The site on profilin from Tetradesmus obliquus poses a mixed chemical problem: a binder has to cover exposed nonpolar side chains on the strands while also accommodating the polar and positively charged loops beside them.

Target sequence: MVAGWSHTFSGLQERGLITGFAYITANGVSQPVTGPFVNECASGAASPQLQGIVAAAAAPEAPTSFDLWGTKLITLHHGNSCFMAVPTRSTGGGSNDGIVAVKAPNGVLLASFNKPTLPTIALTAVQEAAAAAFKRKRSPGDEGER

Starting minibinder: SDESEENEIEFDRIIDGMYKLLRIMEKAGMHTLAKYLKSFIRDYKKEFDEDEDIDEDDVRYLRMTFYSVYIWMLRELRQ

Predicted structure:
């Protein structure tokens, strides 16, 4: 059984609340990587654009706009440990996904979302999922005793 | 075209709504929310200031953004 963050985020994706996800740590790109993040992580490392977003999620300030997925995104929310941006328009043949980034103990969890998911719903769902996945102090194997 | 004109009208109505939210945020001391909304309005309008048609998806996405910001503002007001 796969446990922890990847199981939780796969569940969000199956429910249609997010369109993809990735987890970027000091050790690099964690598997699995899904949706629009696959191409951004194809080399085994996050693209420069994605690295900038990871840095912004942990920083006290975030850019007001940036490029990702061939589209310009504009930041709507930057909190203590989170960041959310939405696209303006497609500049190419890419998707019109927005992005949520949430700081986790060892890295940054990323999720993409698109219509009909409202940006604030995506942010809330991802924040709650990250909190649930990382509040445990036990190894994944210990869950069996409960 | 007639659809483009309808989209422009709705686009402008949503932007007007965002300016109303911005004024509420500023009066309520929600400076971080106001900062990002102000920047969004400026940059998003700039994407459409040139000679480009506004389609239904542009309007739909802008409307979804408006509702998201509105919900977030209400959450902050309830604190």
């Amino acid at each position: 059984m796969v446990a922890g963050w990847s199981h939780t985020f796969s569940g969000l994706q199956e429910r249609g609340l997010i369109t993809g996800f990735a987890y970027i740590t000091a050790n690099g790109v964690s598997q699995p990587v899904t949706g629009p993040f696959v191409n951004e992580c194809a080399s085994g490392a996050a693209s420069p654009q994605l690295q900038g977003i990871v840095a912004a999620a942990a920083a006290p300030e975030a850019p007001t706009s940036f490029d990702l997925w061939g589209t310009k995104l504009i930041t709507l929310h930057h909190g203590n440990s989170c960041f959310m941006a939405v696209p303006t328009r497609s500049t190419g043949g890419g998707s019109n996904d927005g992005i949520v980034a949430v700081k986790a103990p060892n890295g940054v969890l990323l999720a993409s979302f698109n219509k009909p998911t409202l940006p604030t719903i995506a942010l809330t769902a991802v924040q709650e999922a990250a909190a649930a996945a990382f509040k445990r102090k036990r190894s994944p194997g210990d869950e069996g005793e409960r | 075209s007639d659809e483009s004109e309808e989209n422009e009208i709705e686009f402008d109505r949503i932007i007007d709504g965002m300016y109303k939210l911005l004024r509420i945020m500023e009066k309520a001391g929600m400076h971080t929310l106001a900062k990002y909304l102000k920047s969004f309005i400026r940059d998003y309008k700039k994407e459409f200031d040139e000679d480009e048609d506004i389609d239904e998806d542009d309007v739909r996405y802008l409307r979804m953004t408006f509702y998201s910001v509105y919900i977030w503002m209400l959450r902050e007001l309830r604190q």

All structures and binding effects described here were computed, not measured.

The binder's second helix lay across target Ile74 and Leu76, and its third reached target Pro119 and Thr120. Acidic binder residues faced target Lys72, Arg89 and Lys115. Each mutant was built on the running best and compared with it.

## Mutant 1: positions 58 and 72

Asp58 to Glu with Trp72 to Leu, both in the third helix, was predicted to be strongly advantageous. Glu58 kept the salt bridge to target Arg89 and added packing against it. Leu72 gave up tryptophan's hydrogen bond to target His77 but still packed there, touching Thr120 instead of Leu123. Longer acidic reach or a more compact hydrophobe may have helped. Both mutations entered the running best.

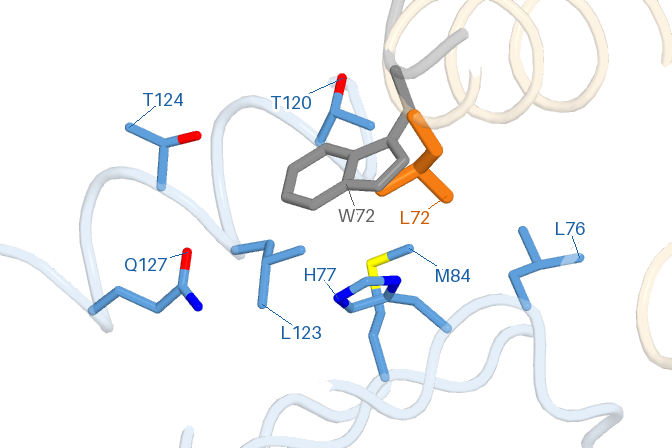
Trp72 to Leu near target His77, Thr120 and Leu123, with the old side chain gray, the new one orange and target residues blue. Dashes in these pictures mark polar contacts in a single prediction; the description keeps to bonds found in a majority of the models.

## Mutant 2: positions 36 and 68

Combining Tyr36 to Trp with Ser68 to Gln was predicted to be severely damaging, and no reliable complex emerged. Tyr36, in the second helix, had packed against target Thr64, Thr75, Leu76 and His78. Ser68, in the third, had fitted against target Pro119 and hydrogen-bonded to the Thr120 backbone. Either larger replacement could have crowded its site.

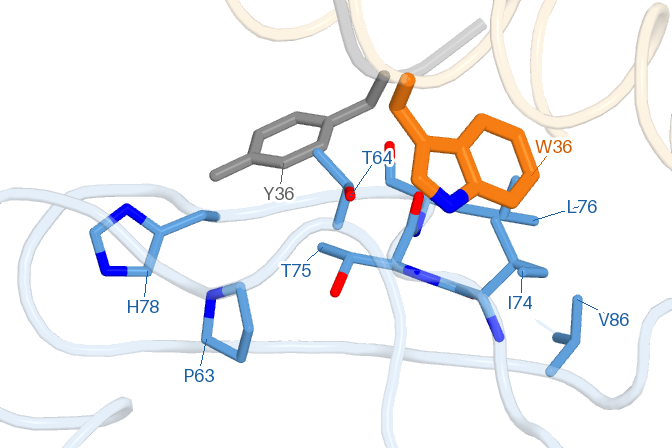
Tyr36 to Trp, overlaid on the earlier pose, near target Thr64, Leu76 and His78.

## Mutant 3: positions 35 and 75

Lys35 to Gln with Arg75 to Gln was predicted to be highly damaging, leaving the binding mode uncertain. Lys35 had no persistent target contact, whereas Arg75 had hydrogen-bonded to target Thr124 from the third helix. Glutamine may have been too short to replace that arginine, although the pair also removed positive charge.

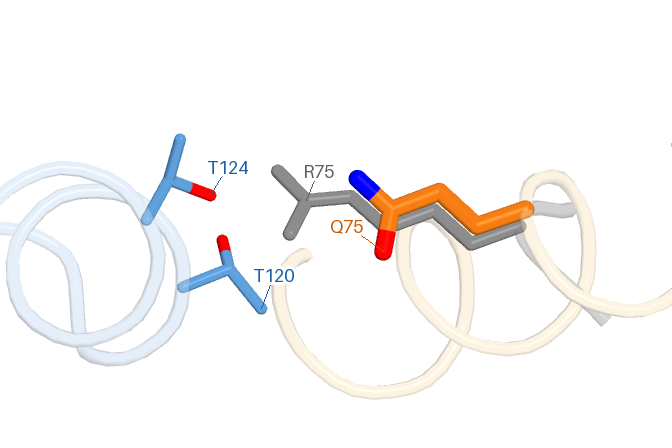
Arg75 to Gln, overlaid on the earlier pose, near target Thr120 and Thr124.

## Mutant 4: positions 48 and 52

Severe damage was predicted for Phe48 to Trp with Glu52 to Arg. No dependable placement was found. Phe48 had packed against target Arg89, and Glu52, in the binder's loop, had formed a salt bridge with it. Charge reversal plausibly turned attraction into repulsion, and the larger ring may have added crowding.

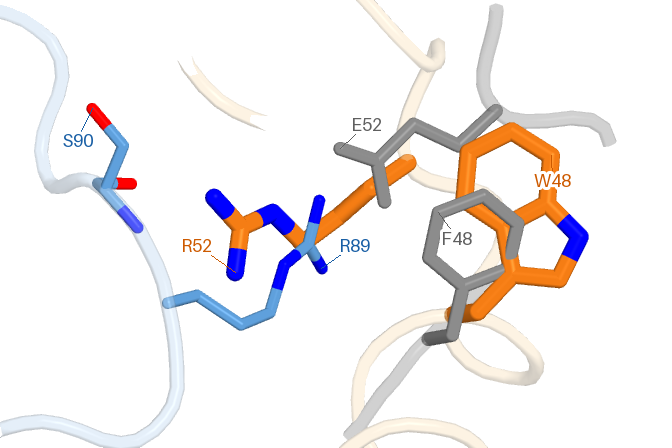
Phe48 to Trp and Glu52 to Arg, overlaid on the earlier pose, near target Arg89 and Ser90.

## Mutant 5: positions 47 and 58

Glu47 to Lys with Glu58 back to Asp was predicted to be very damaging, with no credible docked structure. Glu47 had hydrogen-bonded to target Thr88 and, through backbone, to Arg89. Since Asp58 had bridged to target Arg89 in the starting design, suspicion fell more on placing a lysine beside this basic loop.

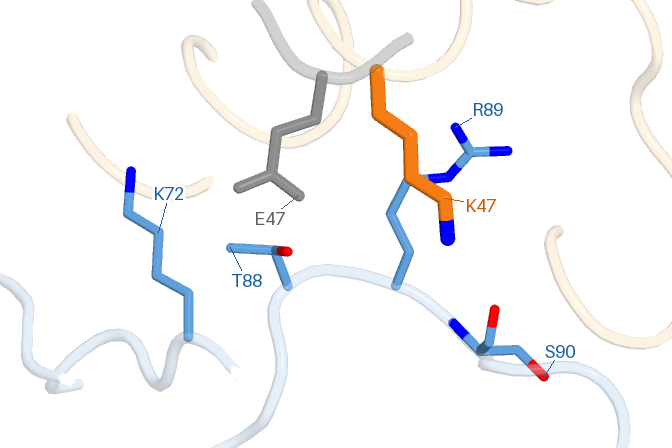
Glu47 to Lys, overlaid on the earlier pose, near target Lys72, Thr88 and Arg89.

## Mutant 6: position 44

Tyr44 to Phe, in the second helix, was predicted to be tolerated, with no appreciable change, and was not kept. Phenylalanine packed against target Thr88 and Arg89 as tyrosine had, suggesting that the hydroxyl contributed little.

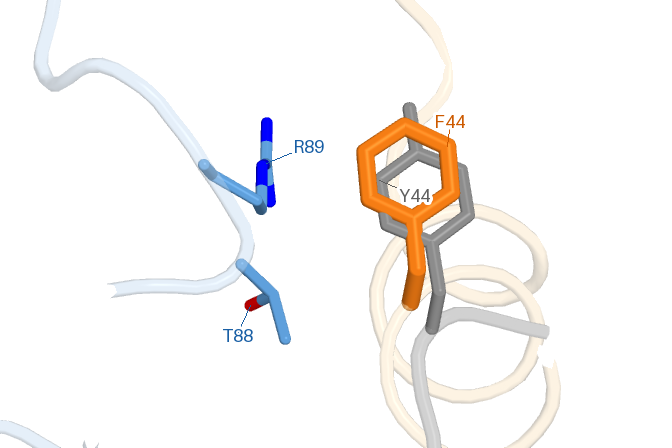
Tyr44 to Phe beside target Thr88 and Arg89.

## Mutant 7: positions 43 and 44

Together, Asp43 to Asn and Tyr44 to Glu were predicted to be severely damaging, and the complex could not be modelled reliably. Asp43 had formed a salt bridge with target Lys72, which neutral asparagine cannot do. Glu44 put a charge where a ring had covered target Thr88 and Arg89, possibly costing nonpolar packing despite the arginine's complementary charge.

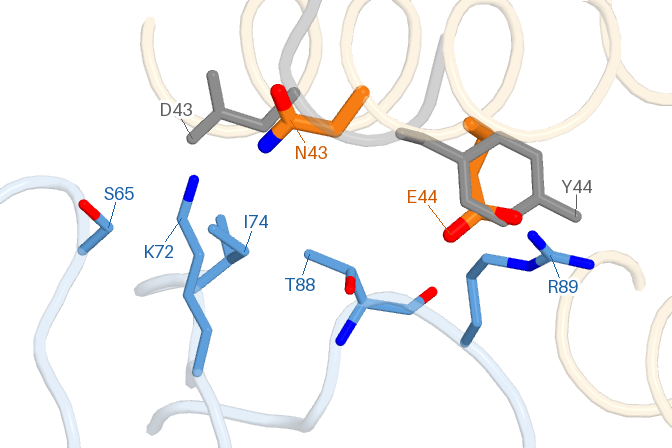
Asp43 to Asn and Tyr44 to Glu, overlaid on the earlier pose, near target Lys72, Thr88 and Arg89.

## Mutant 8: position 40

For Phe40 to Trp, the prediction was a tolerated, essentially neutral change. The larger ring still covered target Ile74 and Leu76 from the second helix, though it lost contact with Thr88. This patch apparently accepted either aromatic, and the running best retained phenylalanine.

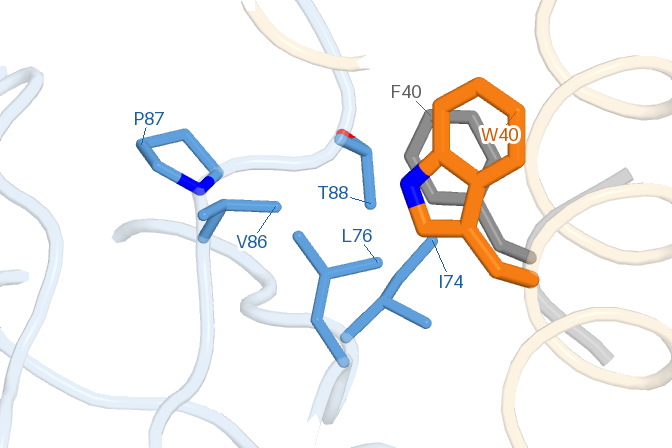
Phe40 to Trp against target Ile74 and Leu76, with Thr88 nearby.

## Mutant 9: position 61

Tyr61 to Asp, in the third helix, was predicted to be tolerated without net gain. Tyrosine had hydrogen-bonded to the backbone of target Pro87 and packed along Pro87, Arg89 and Ser90. Aspartate instead formed a salt bridge with target Lys115, perhaps compensating for those losses. Tyr61 stayed.

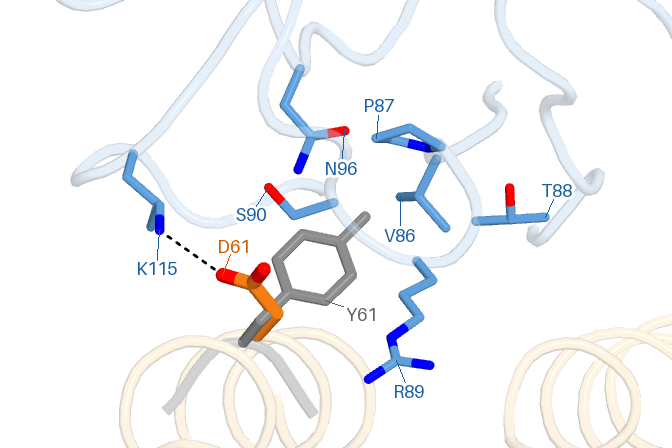
Tyr61 to Asp among target Pro87, Arg89, Ser90 and Lys115.

## Mutant 10: position 43

Asp43 to Glu was predicted to be advantageous and joined the running best. Both acids bridged from the second helix to target Lys72 and packed against Ile74, so the contacts alone did not explain the gain. The extra methylene may have allowed a more comfortable geometry.

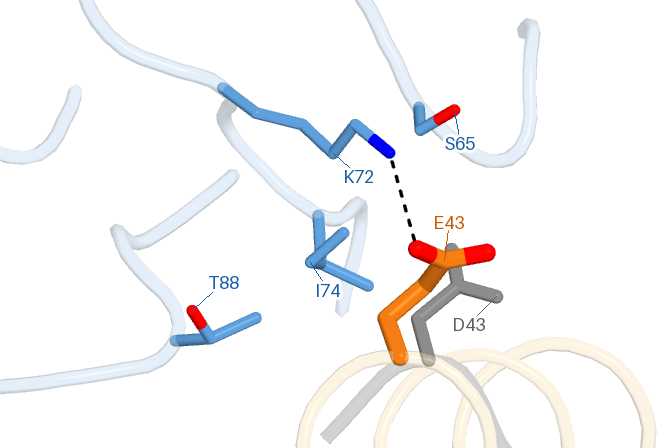
Asp43 to Glu beside target Lys72 and Ile74.

## Mutant 11: positions 44 and 48

Tyr44 to Leu with Phe48 to Met was predicted to be advantageous, and both were carried forward. Leu44 preserved packing on target Thr88 and Arg89, while Met48 only grazed the arginine. Binder Asp51 and Asp53 gained backbone hydrogen bonds to that arginine, although binder Glu52 lost its salt bridge. Removing the rings may have let the two loops settle together differently.

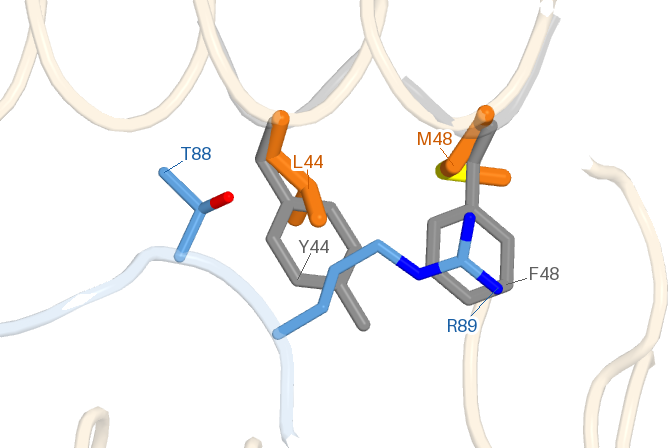
Tyr44 to Leu and Phe48 to Met beside target Thr88 and Arg89.

## Mutant 12: position 65

Thr65 to Lys, in the third helix, was predicted to be tolerated, leaving the running best unchanged. Threonine had only brushed target Leu76; lysine packed on Val86 and hydrogen-bonded to the backbone of Pro87 and Thr88. Binder Tyr61 meanwhile lost its hold on target Pro87, so one interaction may simply have displaced another.

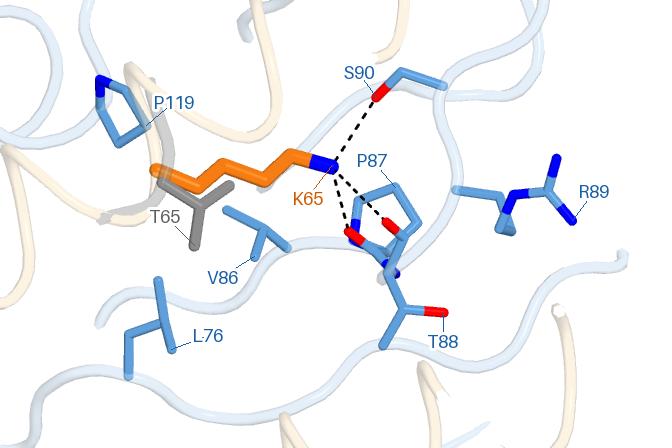
Thr65 to Lys near target Val86, Pro87 and Thr88.

## Mutant 13: positions 14 and 43

Ile14 to Val with Glu43 to Gln was predicted to be tolerated, making little difference, and neither was adopted. Position 14, in the first helix, made no lasting target contact with either residue. Gln43 lost the salt bridge but packed against target Lys72, Ile74 and Thr88, hinting that length mattered more than charge here.

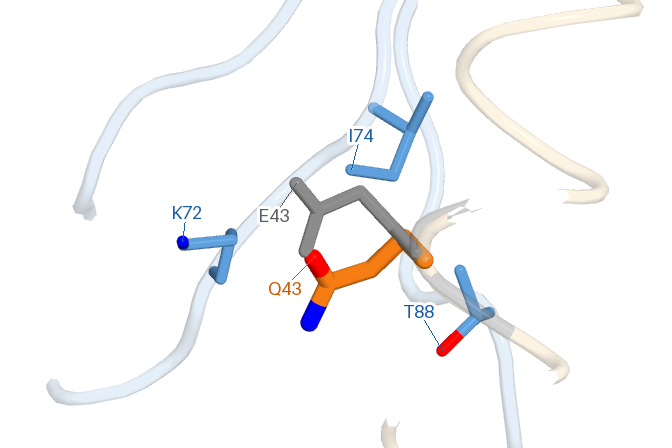
Glu43 to Gln among target Lys72, Ile74 and Thr88.

## Mutant 14: positions 36 and 40

Tyr36 to Leu with Phe40 to Ile was predicted to be highly damaging, and no convincing binding arrangement remained. These rings had jointly covered the target's strand surface around Ile74, Thr75, Leu76 and His78. The smaller, branched replacements were hydrophobic but probably could not supply the same broad coverage.

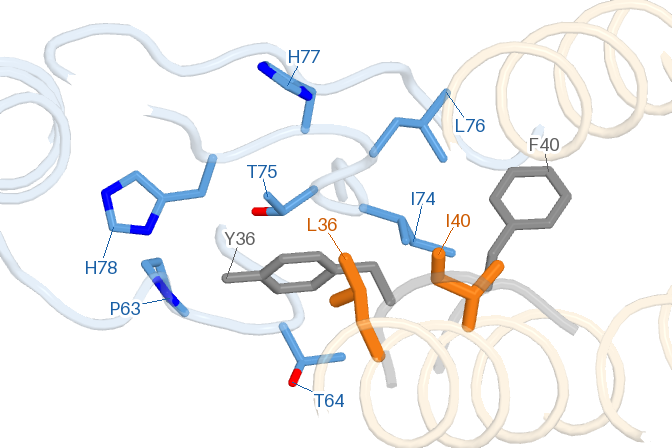
Tyr36 to Leu and Phe40 to Ile, overlaid on the earlier pose, near target Ile74, Leu76 and His78.

## Mutant 15: positions 44 and 48

Leu44 to Lys with Met48 to Leu was predicted to be strongly damaging. Lys44 exchanged packing on target Thr88 and Arg89 for a hydrogen bond to the Thr88 backbone, and Leu48 made no sustained contact. Binder Glu47, Asp51 and Asp53 lost their backbone hydrogen bonds to target Arg89. A new salt bridge from Glu47 to that arginine apparently could not compensate.

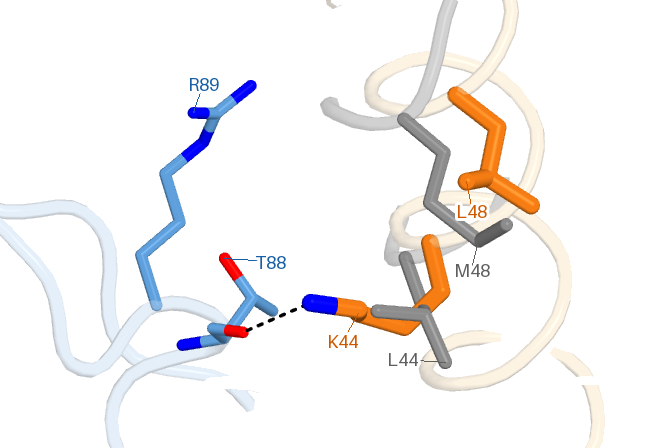
Leu44 to Lys and Met48 to Leu near target Thr88 and Arg89.

## Mutant 16: positions 51 and 61

Pairing Asp51 to Glu with Tyr61 to Leu was predicted to be damaging. In the binder's loop, Glu51 traded a backbone hydrogen bond to target Arg89 for packing and a salt bridge. Leu61 touched only target Thr88, losing tyrosine's wider packing and its bond to Pro87. Unlike aspartate, leucine offered no compensating salt bridge, which may explain part of the decline.

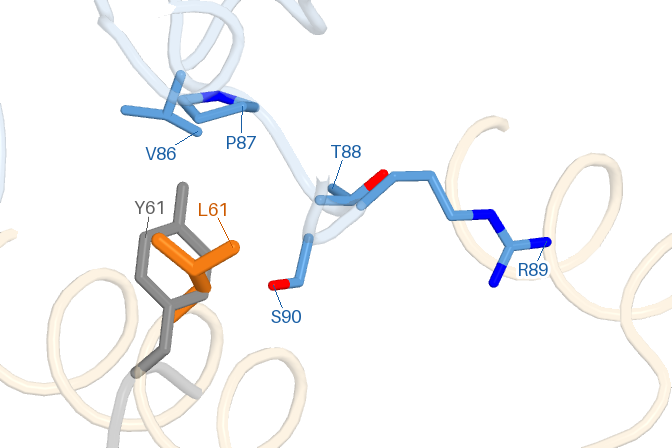
Tyr61 to Leu beside target Pro87, Thr88, Arg89 and Ser90.

## Mutant 17: positions 36 and 51

The combination of Tyr36 to Ile and Asp51 to Leu was predicted to be damaging. Ile36 retained target Leu76 and His78 and gained His77, but lost Thr64 and Thr75. Leu51 packed on target Arg89 without the former backbone hydrogen bond. Either the shifted strand coverage or the lost loop bond could have been responsible.

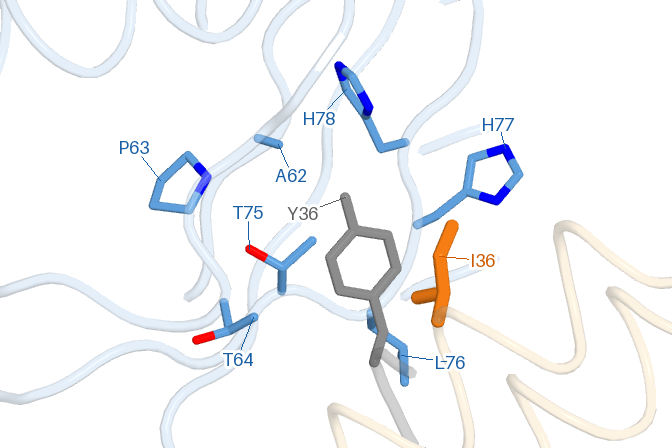
Tyr36 to Ile near target Thr64, Thr75, Leu76 and His78.

## Mutant 18: positions 35 and 44

Lys35 to Arg with Leu44 to Gln was predicted to be severely damaging. Arg35 gained a salt bridge to target Glu61, but Gln44 replaced leucine's packing with a hydrogen bond to the target's Thr88 backbone. Binder Asp51 and Asp53 again lost their backbone bonds to target Arg89. The resemblance to the Lys44 mutant pointed toward position 44 as the likelier cause.

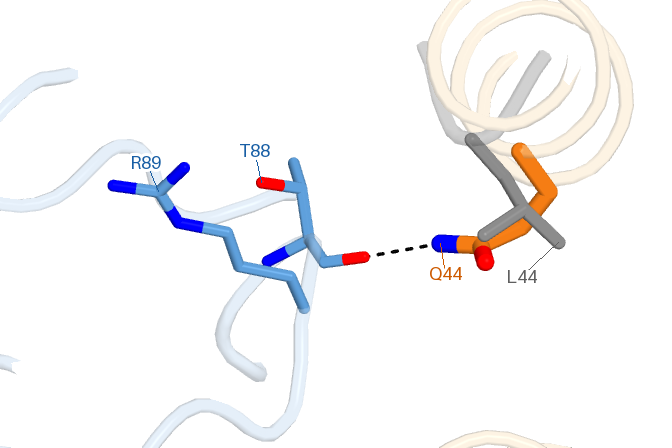
Leu44 to Gln beside target Thr88 and Arg89.

## What the predictions favored

Mutant 11 was the best design overall, with a confidently modelled interface and a large predicted advantage over the start. It carried Asp43 to Glu, Tyr44 to Leu, Phe48 to Met, Asp58 to Glu and Trp72 to Leu.

Final sequence: SDESEENEIEFDRIIDGMYKLLRIMEKAGMHTLAKYLKSFIRELKKEMDEDEDIDEDEVRYLRMTFYSVYILMLRELRQ

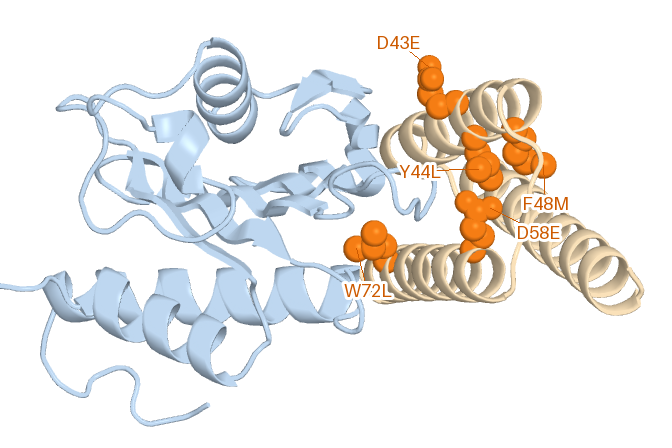
The final complex, with the target pale blue, the binder pale orange and side chains that differ from the start as orange spheres.

Over the target's strands, the predictions favored aromatic coverage from binder Tyr36 and Phe40, with room for tryptophan at 40. Position 43 suited glutamate or similarly long glutamine beside target Lys72. Around target Thr88 and Arg89, they favored a hydrophobe at binder position 44, best as leucine paired with Met48, alongside Glu47, Asp51, Asp53 and Glu58. Binder position 61 accepted either tyrosine against that loop or aspartate toward target Lys115. Near target Thr120, the preferred binder had small Ser68, compact Leu72 and long Arg75.

The changes to avoid were polar or charged residues at binder position 44, positive charge at 47 or 52, and loss of both aromatics over the strands. Those warnings came from paired mutations, so individual blame remained an inference. Extra salt bridges or hydrogen bonds brought no predicted benefit when they came at the expense of established packing and backbone contacts.